User: The target is the cytoplasmic chaperone TorD from Psychrobacter, possibly just one domain of it: MREIDKLLSPLEALQKAVETAGGQTELAKSIDPNQEKLKQQNIWNWLNRDKKTSAKWVVKVSQATGVSCHELRPDIFPEPANDPSNQQDLA

The starting nanobody, numbered sequentially along its chain, is: DVQLVESGGGLVQAGGSLGLSCAASGTTFEPLLVGWYRQAPGKQREMVATSPIALSANYADSAKGRFTISRDNAKNTVYLQMNSLKPEDTAVYYCNYIFLDDDENILNYWGQGTQVTVSS

The predicted pose of the binder on its target:
Amino acid sequence: MREIDKLLSPLEALQKAVETAGGQTELAKSIDPNQEKLKQQNIWNWLNRDKKTSAKWVVKVSQATGVSCHELRPDIFPEPANDPSNQQDLA
Amino acid sequence: DVQLVESGGGLVQAGGSLGLSCAASGTTFEPLLVGWYRQAPGKQREMVATSPIALSANYADSAKGRFTISRDNAKNTVYLQMNSLKPEDTAVYYCNYIFLDDDENILNYWGQGTQVTVSS
């Protein structure tokens, strides 16, 4: 009843994704195991500078963590049609 | 200079099937999100199905189990297979492509629409 109607901010969704992965380094490794293109510092910049997941990486963050693209970047993915809740079933 | 070419619409009897396609040209960017929307006379445009790149498709409740979105990224083409069609599926169907350019700008394109008419 409470909070179920509130969409997380892009920053809050990114924080949830980082927590699900086990940390910034763990998220970077889950997406790019060799860390040639995505490193912990990139994720630190998303959290602290941009306050949102990079558009280039949002799909891969969603794949790695189960946090939906709609939650991460609602400006790009405005339709949550297959998820009756934005807050459920994180891996 | 992106152009979307929709095809596959028409008249079909209730219970029948139709396949729609929408090819995007004029870009080398891979789309982040493709989808199909529809608008019946006097109603608002509504989502039917969307397909984020590399993720599971999303369907409106009215489409689940009957419609299938698919995409061919090499041809930059999205498809909608519609089965078990009902008169209430009658609408203009629009394809939608969302791209990310080299500067990370979000580019949103719509087709001009194709009519689907389901007779009872």
């Amino acid at each position: 009843m409470r909070e179920i109607d509130k969409l997380l901010s892009p920053l809050e969704a990114l924080q949830k994704a980082v927590e699900t992965a086990g940390g910034q380094t763990e998220l970077a490794k889950s997406i790019d195991p060799n860390q040639e293109k995505l490193k912990q510092q990139n994720i630190w910049n998303w959290l602290n500078r941009d306050k949102k997941t990079s558009a280039k990486w949002v799909v891969k963050v969603s794949q790695a963590t189960g946090v939906s693209c709609h939650e991460l970047r609602p400006d790009i993915f405005p339709e949550p049609a297959n998820d009756p809740s934005n807050q459920q079933d994180l891996a | 200079d992106v152009q979307l070419v929709e095809s596959g619409g028409g008249l079909v009897q209730a219970g029948g099937s139709l396949g729609l396609s929408c090819a995007a040209s004029g870009t080398t960017f891979e789309p982040l999100l493709v989808g199909w929307y529809r608008q019946a006379p006097g109603k608002q445009r509504e989502m039917v199905a969307t397909s984020p790149i590399a993720l599971s498709a999303n369907y409106a409740d009215s489409a689940k189990g009957r419609f299938t979105i698919s995409r061919d990224n090499a041809k930059n083409t999205v498809y909608l297979q519609m089965n078990s069609l009902k008169p209430e599926d009658t609408a203009v169907y629009y394809c939608n492509y969302i791209f990310l350019d080299d500067d990370e700008n979000i580019l949103n394109y719509w087709g001009q629409g194709t009519q689907v008419t389901v007779s009872s």

Reply: All structures and effects on binding here are computed estimates, untested by experiment.

User: What happens with glycine in place of the binder's Asn58 and leucine in place of Ile98? Asn58, in CDR2, grazes target Glu79 and Asn82, while Ile98, in CDR3, grazes target Ile76.

Reply: Predicted affinity falls, and the parent stays. The variant has no reliable pose, so the cause is unclear.

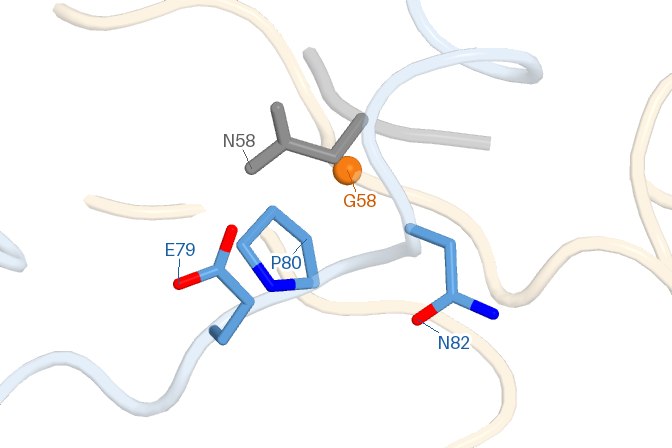
Glycine in place of Asn58 near target Glu79, Pro80 and Asn82, with the old side chain gray, the new residue orange and the target blue. Throughout, dashed lines are the polar contacts of just the one model drawn; the description keeps to bonds found in a majority of the models.

User: How about glutamine in place of Leu55, tyrosine in place of Ala57 and phenylalanine in place of Asn58? Within CDR2, Leu55 rests on target Val59, and the others brush target Asn82.

Reply: Computed binding goes down. The pose is uncertain, but a polar glutamine may be a poor partner for the nonpolar valine.

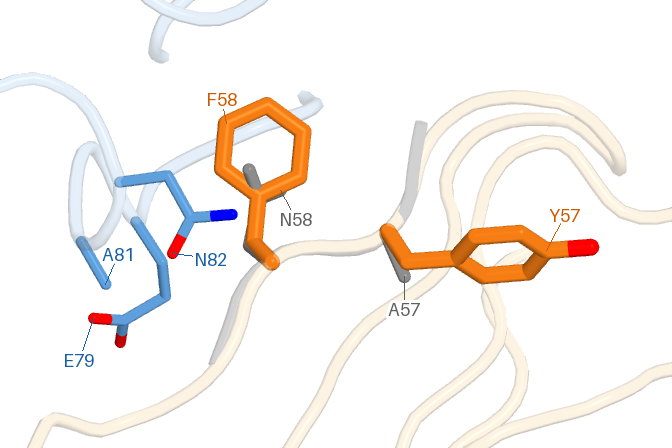
Phe58 and Tyr57 near target Glu79, Ala81 and Asn82, overlaid on the parent's pose.

User: In CDR1, what about tyrosine in place of Phe29 and asparagine in place of Leu33? Phe29 has no lasting contact, and Leu33 lies against target Phe77.

Reply: Predicted affinity rises, making this the parent. Asn33 still meets Phe77 and adds a hydrogen bond to the target's Ile76 backbone. Binder Leu32 and Ile98 now pack against Ile76, though Ile53 loosens from target Val59. Tyr29 makes no steady contact, so Asn33 is the likelier contributor: its amide can pair with a backbone group, as leucine cannot.

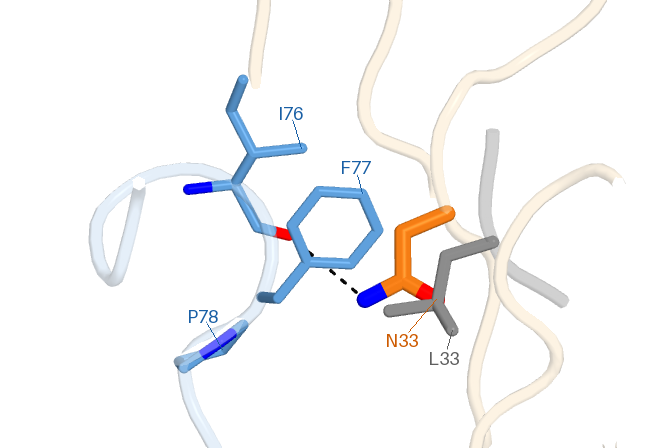
Asparagine in place of Leu33 beside target Ile76, Phe77 and Pro78.

User: And histidine in place of Tyr59 with threonine in place of Glu104? Tyr59 hydrogen-bonds through its backbone to target Asn82, and Glu104, in CDR3, skims target Ser54.

Reply: This pair makes predicted affinity fall. The binder shifts, His59 only grazes Asn82, Thr104 loses touch, and binder Ala54 gives up its backbone hydrogen bond to target Gln63. Those lost bonds may explain the drop.

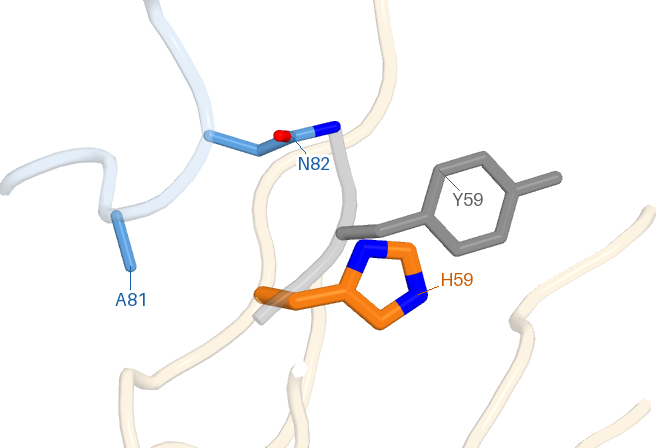
Histidine in place of Tyr59 near target Ala81 and Asn82.

User: Take valine in place of Leu32, asparagine in place of Leu55 and tyrosine in place of Asn58. Leu32 packs against target Ile76, Leu55 against Val59, Gln63 and Cys69, and Asn58 against Ala81.

Reply: Computed binding goes down, with no dependable pose. Shortening both leucines and making one polar could sacrifice hydrophobic contact.

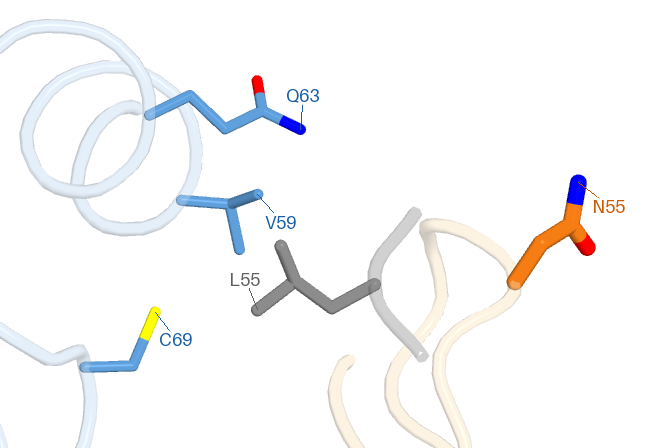
Asn55 near target Val59, Gln63 and Cys69, overlaid on the parent's pose.

User: What does proline in place of Ile53 do? This CDR2 residue only skims target Val59.

Reply: Predicted affinity rises, and the variant becomes the parent. Pro53 has no steady contact, but the binder settles differently. Its Leu55 moves from target Val59 to Phe77, its framework Met47 moves from Glu79 to Pro80, and the Ala54 bond to Gln63 is lost. Proline restricts the backbone, so it probably helps by shaping the loop.

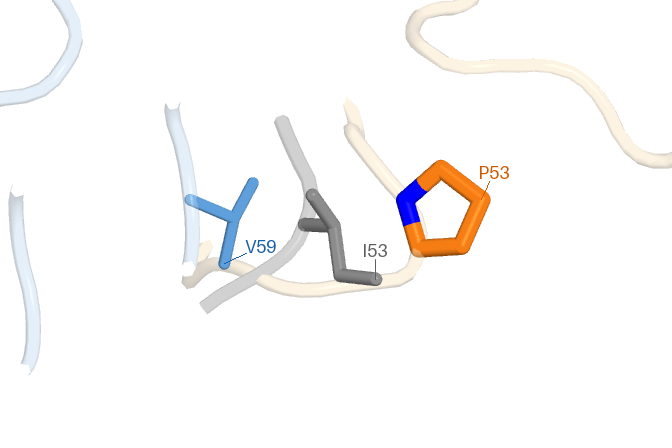
Proline in place of Ile53 near target Val59.

User: What about serine in place of Asn58 and methionine in place of Tyr59? Asn58 now rests on target Pro80, which Tyr59 brushes.

Reply: Computed binding holds about level, so the parent stays. In a shifted pose, Ser58 grazes Pro80 and Met59 loses contact, suggesting that neither original side chain is essential here.

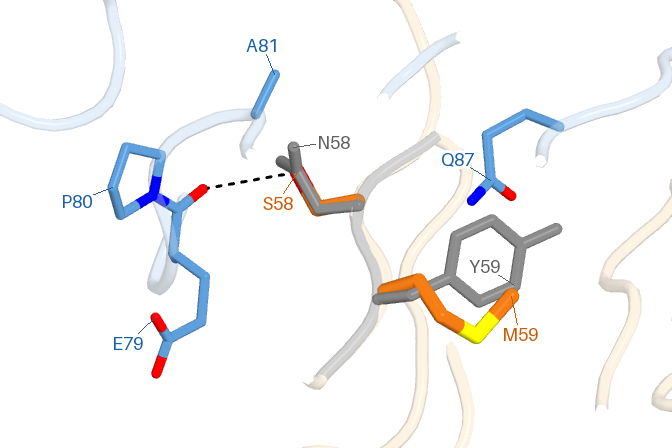
Ser58 and Met59 near target Glu79, Pro80, Ala81 and Gln87, with the parent overlaid on the new pose.

User: Consider tyrosine in place of Ala54 and aspartate in place of Glu104. Ala54 packs against target Val59, and Glu104 now lies along target Lys56, forming a salt bridge.

Reply: Down goes computed binding. The pose moves, Tyr54 merely brushes target Gln63, and Asp104 grazes Lys56 without the bridge. Aspartate keeps the charge but may lack the reach, while tyrosine may be too bulky beside Val59.

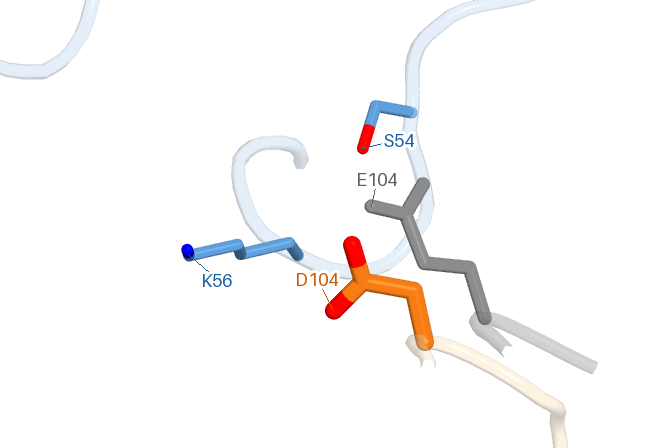
Aspartate in place of Glu104 near target Ser54 and Lys56.

User: How about isoleucine in place of Asn33, histidine in place of Ile98 and proline in place of Glu104? Asn33 bonds to the target's Ile76 backbone, Ile98 packs against Ile76, and Glu104 pairs with Lys56.

Reply: Predicted affinity falls sharply. No trustworthy pose emerges, but the isoleucine side chain cannot hydrogen-bond and proline cannot form a salt bridge, so both polar anchors are presumably gone.

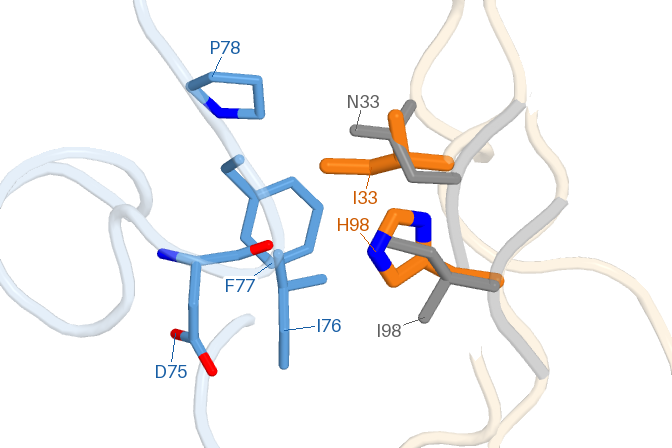
Ile33 and His98 near target Asp75, Ile76, Phe77 and Pro78, overlaid on the parent's pose.

User: And phenylalanine in place of Leu55, valine in place of Ile98 and serine in place of Glu104? Leu55 sits against target Cys69 and Phe77, Ile98 against Ile76, and Glu104 against Lys56.

Reply: Computed binding goes down a long way. Phe55 keeps Cys69 but trades Phe77 for Val59, while Val98 and Ser104 only skim their partners. The missing salt bridge and thinner packing around Ile76 and Phe77 could all contribute.

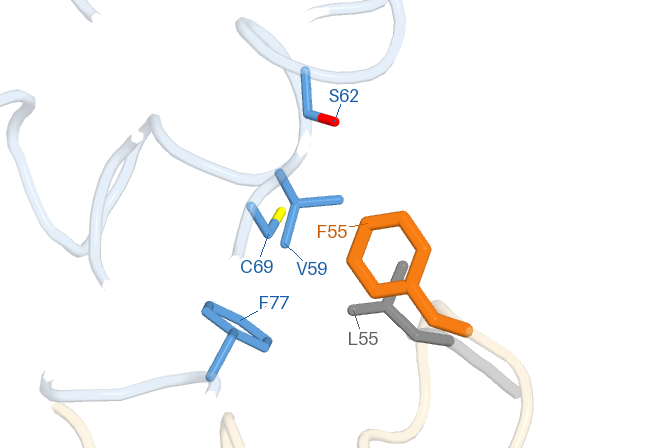
Phenylalanine in place of Leu55 among target Val59, Ser62, Cys69 and Phe77.

User: What about leucine in place of Pro31, glycine in place of Ser56 and serine in place of Asn58? Only Asn58 has a steady contact, with target Pro80.

Reply: Predicted affinity rises, and all three carry forward. Leu31 and Gly56 make no lasting contact, Ser58 grazes Pro80, and binder Leu100 loses its packing on target Ala55. The contacts do not explain the gain.

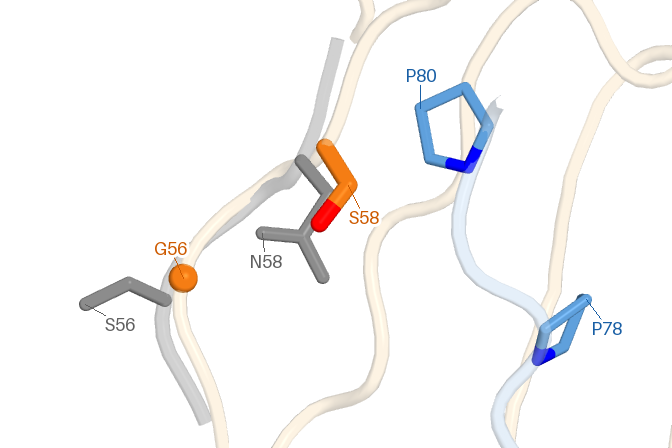
Ser58 and Gly56 near target Pro78 and Pro80.

User: Take aspartate in place of Thr50 and valine in place of Ile106. Thr50, in CDR2, brushes target Pro78, and Ile106, in CDR3, packs against target Ala55 and Ile76.

Reply: Computed binding goes up, giving a new parent. Asp50 still brushes Pro78, and Val106 keeps only Ile76. Elsewhere, binder Met47 gains packing on Pro78 and a backbone-to-backbone hydrogen bond with target Ala81, while Ser58 settles onto Pro80. The benefit probably comes from this closer fit along the target loop, though neither replacement can be singled out.

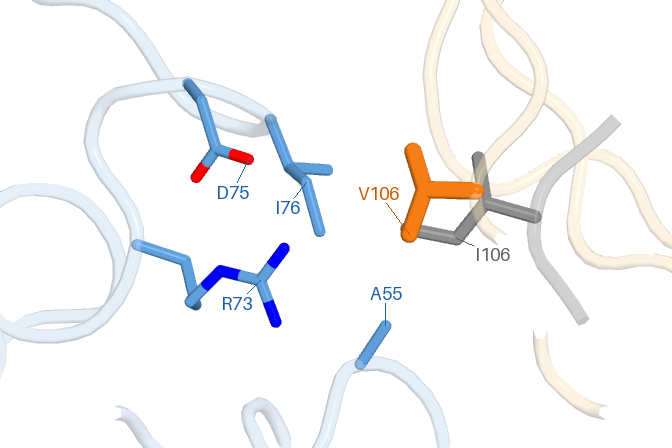
Valine in place of Ile106 near target Ala55, Arg73, Asp75 and Ile76.

User: In CDR3, what about glycine in place of Leu100, lysine in place of Glu104 and serine in place of Val106? Leu100 and Glu104 both hold target Lys56, and Val106 meets Ile76.

Reply: There is a steep fall in predicted affinity. The binder shifts, and Gly100 and Lys104 lose contact, although Ser106 still meets Ile76. Glycine offers no side chain for packing, and the new lysine probably repels Lys56.

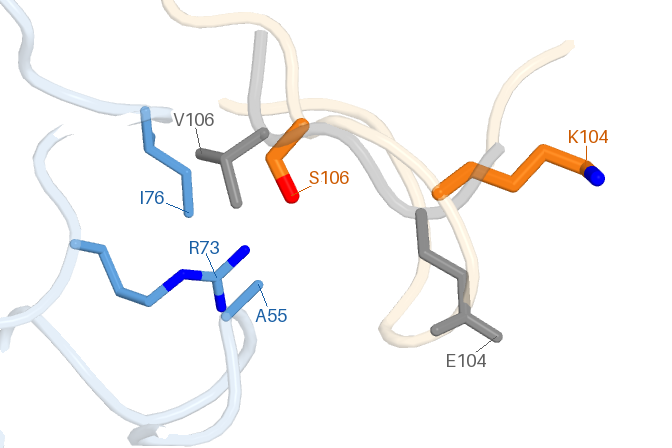
Lys104 and Ser106 near target Ala55, Arg73 and Ile76, with the parent overlaid on the new pose.

User: And asparagine in place of Tyr59 with glycine in place of Leu100? Tyr59 grazes target Pro80, and Leu100 packs against Lys56.

Reply: Computed binding goes far down. Asn59 still grazes Pro80, but Gly100 loses contact and the pose shifts. Binder Glu104 leaves Lys56 to hydrogen-bond with target Ser54 and the Ala55 backbone, and the Met47 bond to Ala81 disappears. Leu100 may therefore help hold the salt bridge in position.

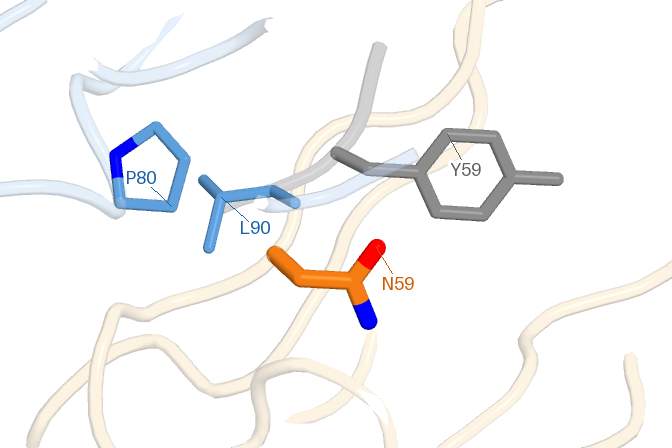
Asparagine in place of Tyr59 near target Pro80 and Leu90.

User: How about isoleucine in place of Asp50, tyrosine in place of Leu55 and tryptophan in place of Ile98? Asp50 brushes target Pro78, Leu55 meets Cys69 and Phe77, and Ile98 meets Ile76.

Reply: Predicted affinity falls heavily. Ile50 packs against Pro78, Tyr55 keeps both partners, and Trp98 adds target Asp75. However, the binder moves, its Glu46 and Met47 let go of Ala81, and Met47 also leaves Pro78. The extra bulk seems to pry the framework off the target loop.

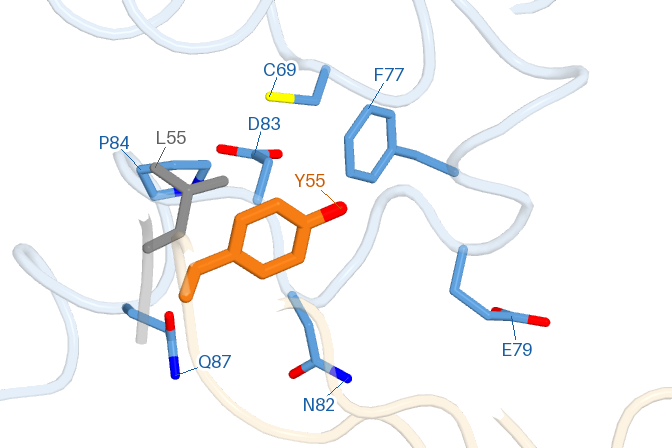
Tyrosine in place of Leu55 near target Cys69, Phe77, Glu79 and Asn82.

User: What does methionine in place of Tyr59 do alone? The tyrosine skims target Pro80.

Reply: Computed binding is essentially unchanged, and the parent stays. Met59 skims Pro80 too, so the aromatic ring seems dispensable.

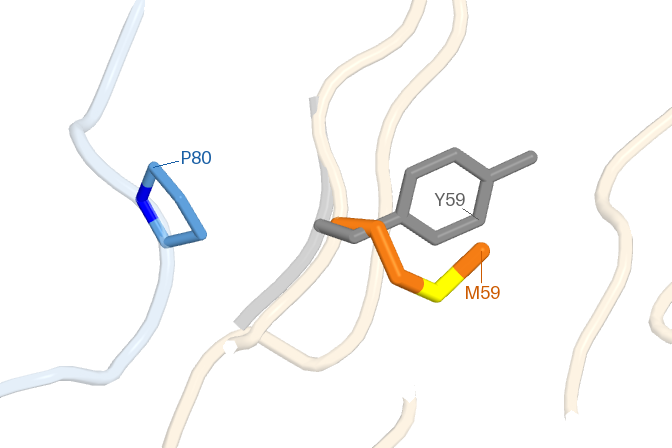
Methionine in place of Tyr59 beside target Pro80.

User: Which design is best overall, and what does this target want?

Reply: The best carries Tyr29, Leu31, Asn33, Asp50, Pro53, Gly56, Ser58 and Val106. Its predicted affinity is far above the start's, with a confidently modeled interface: DVQLVESGGGLVQAGGSLGLSCAASGTTYELLNVGWYRQAPGKQREMVADSPPALGASYADSAKGRFTISRDNAKNTVYLQMNSLKPEDTAVYYCNYIFLDDDENVLNYWGQGTQVTVSS

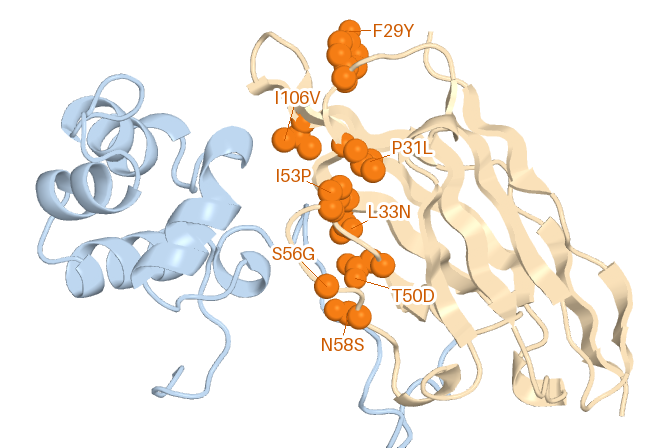
The final complex, with the target pale blue, the binder pale orange and side chains that differ from the start as orange spheres.

The predictions favor a close fit along the target loop from Ile76 to Asn82. Binder Leu32, Ile98 and Val106 surround Ile76 with aliphatic side chains, while Asn33 bonds to its backbone. Framework Met47 lies along Pro78 to Pro80, and both it and Asp61 make backbone hydrogen bonds with Ala81.

On the target's helices, the predictions favor small Ala54 against Val59, Leu55 between Cys69 and the loop's Phe77, and nonpolar Leu100 with long, acidic Glu104 at Lys56. Proline at binder position 53 appears to help indirectly, and position 59 tolerates methionine.

They disfavor polar or aromatic replacements for Leu55, glycine at 100, and shortening Glu104 or changing its charge. Every variant altering Ile98 also fares worse. These replacements all come in combinations, so the cost of each remains an inference.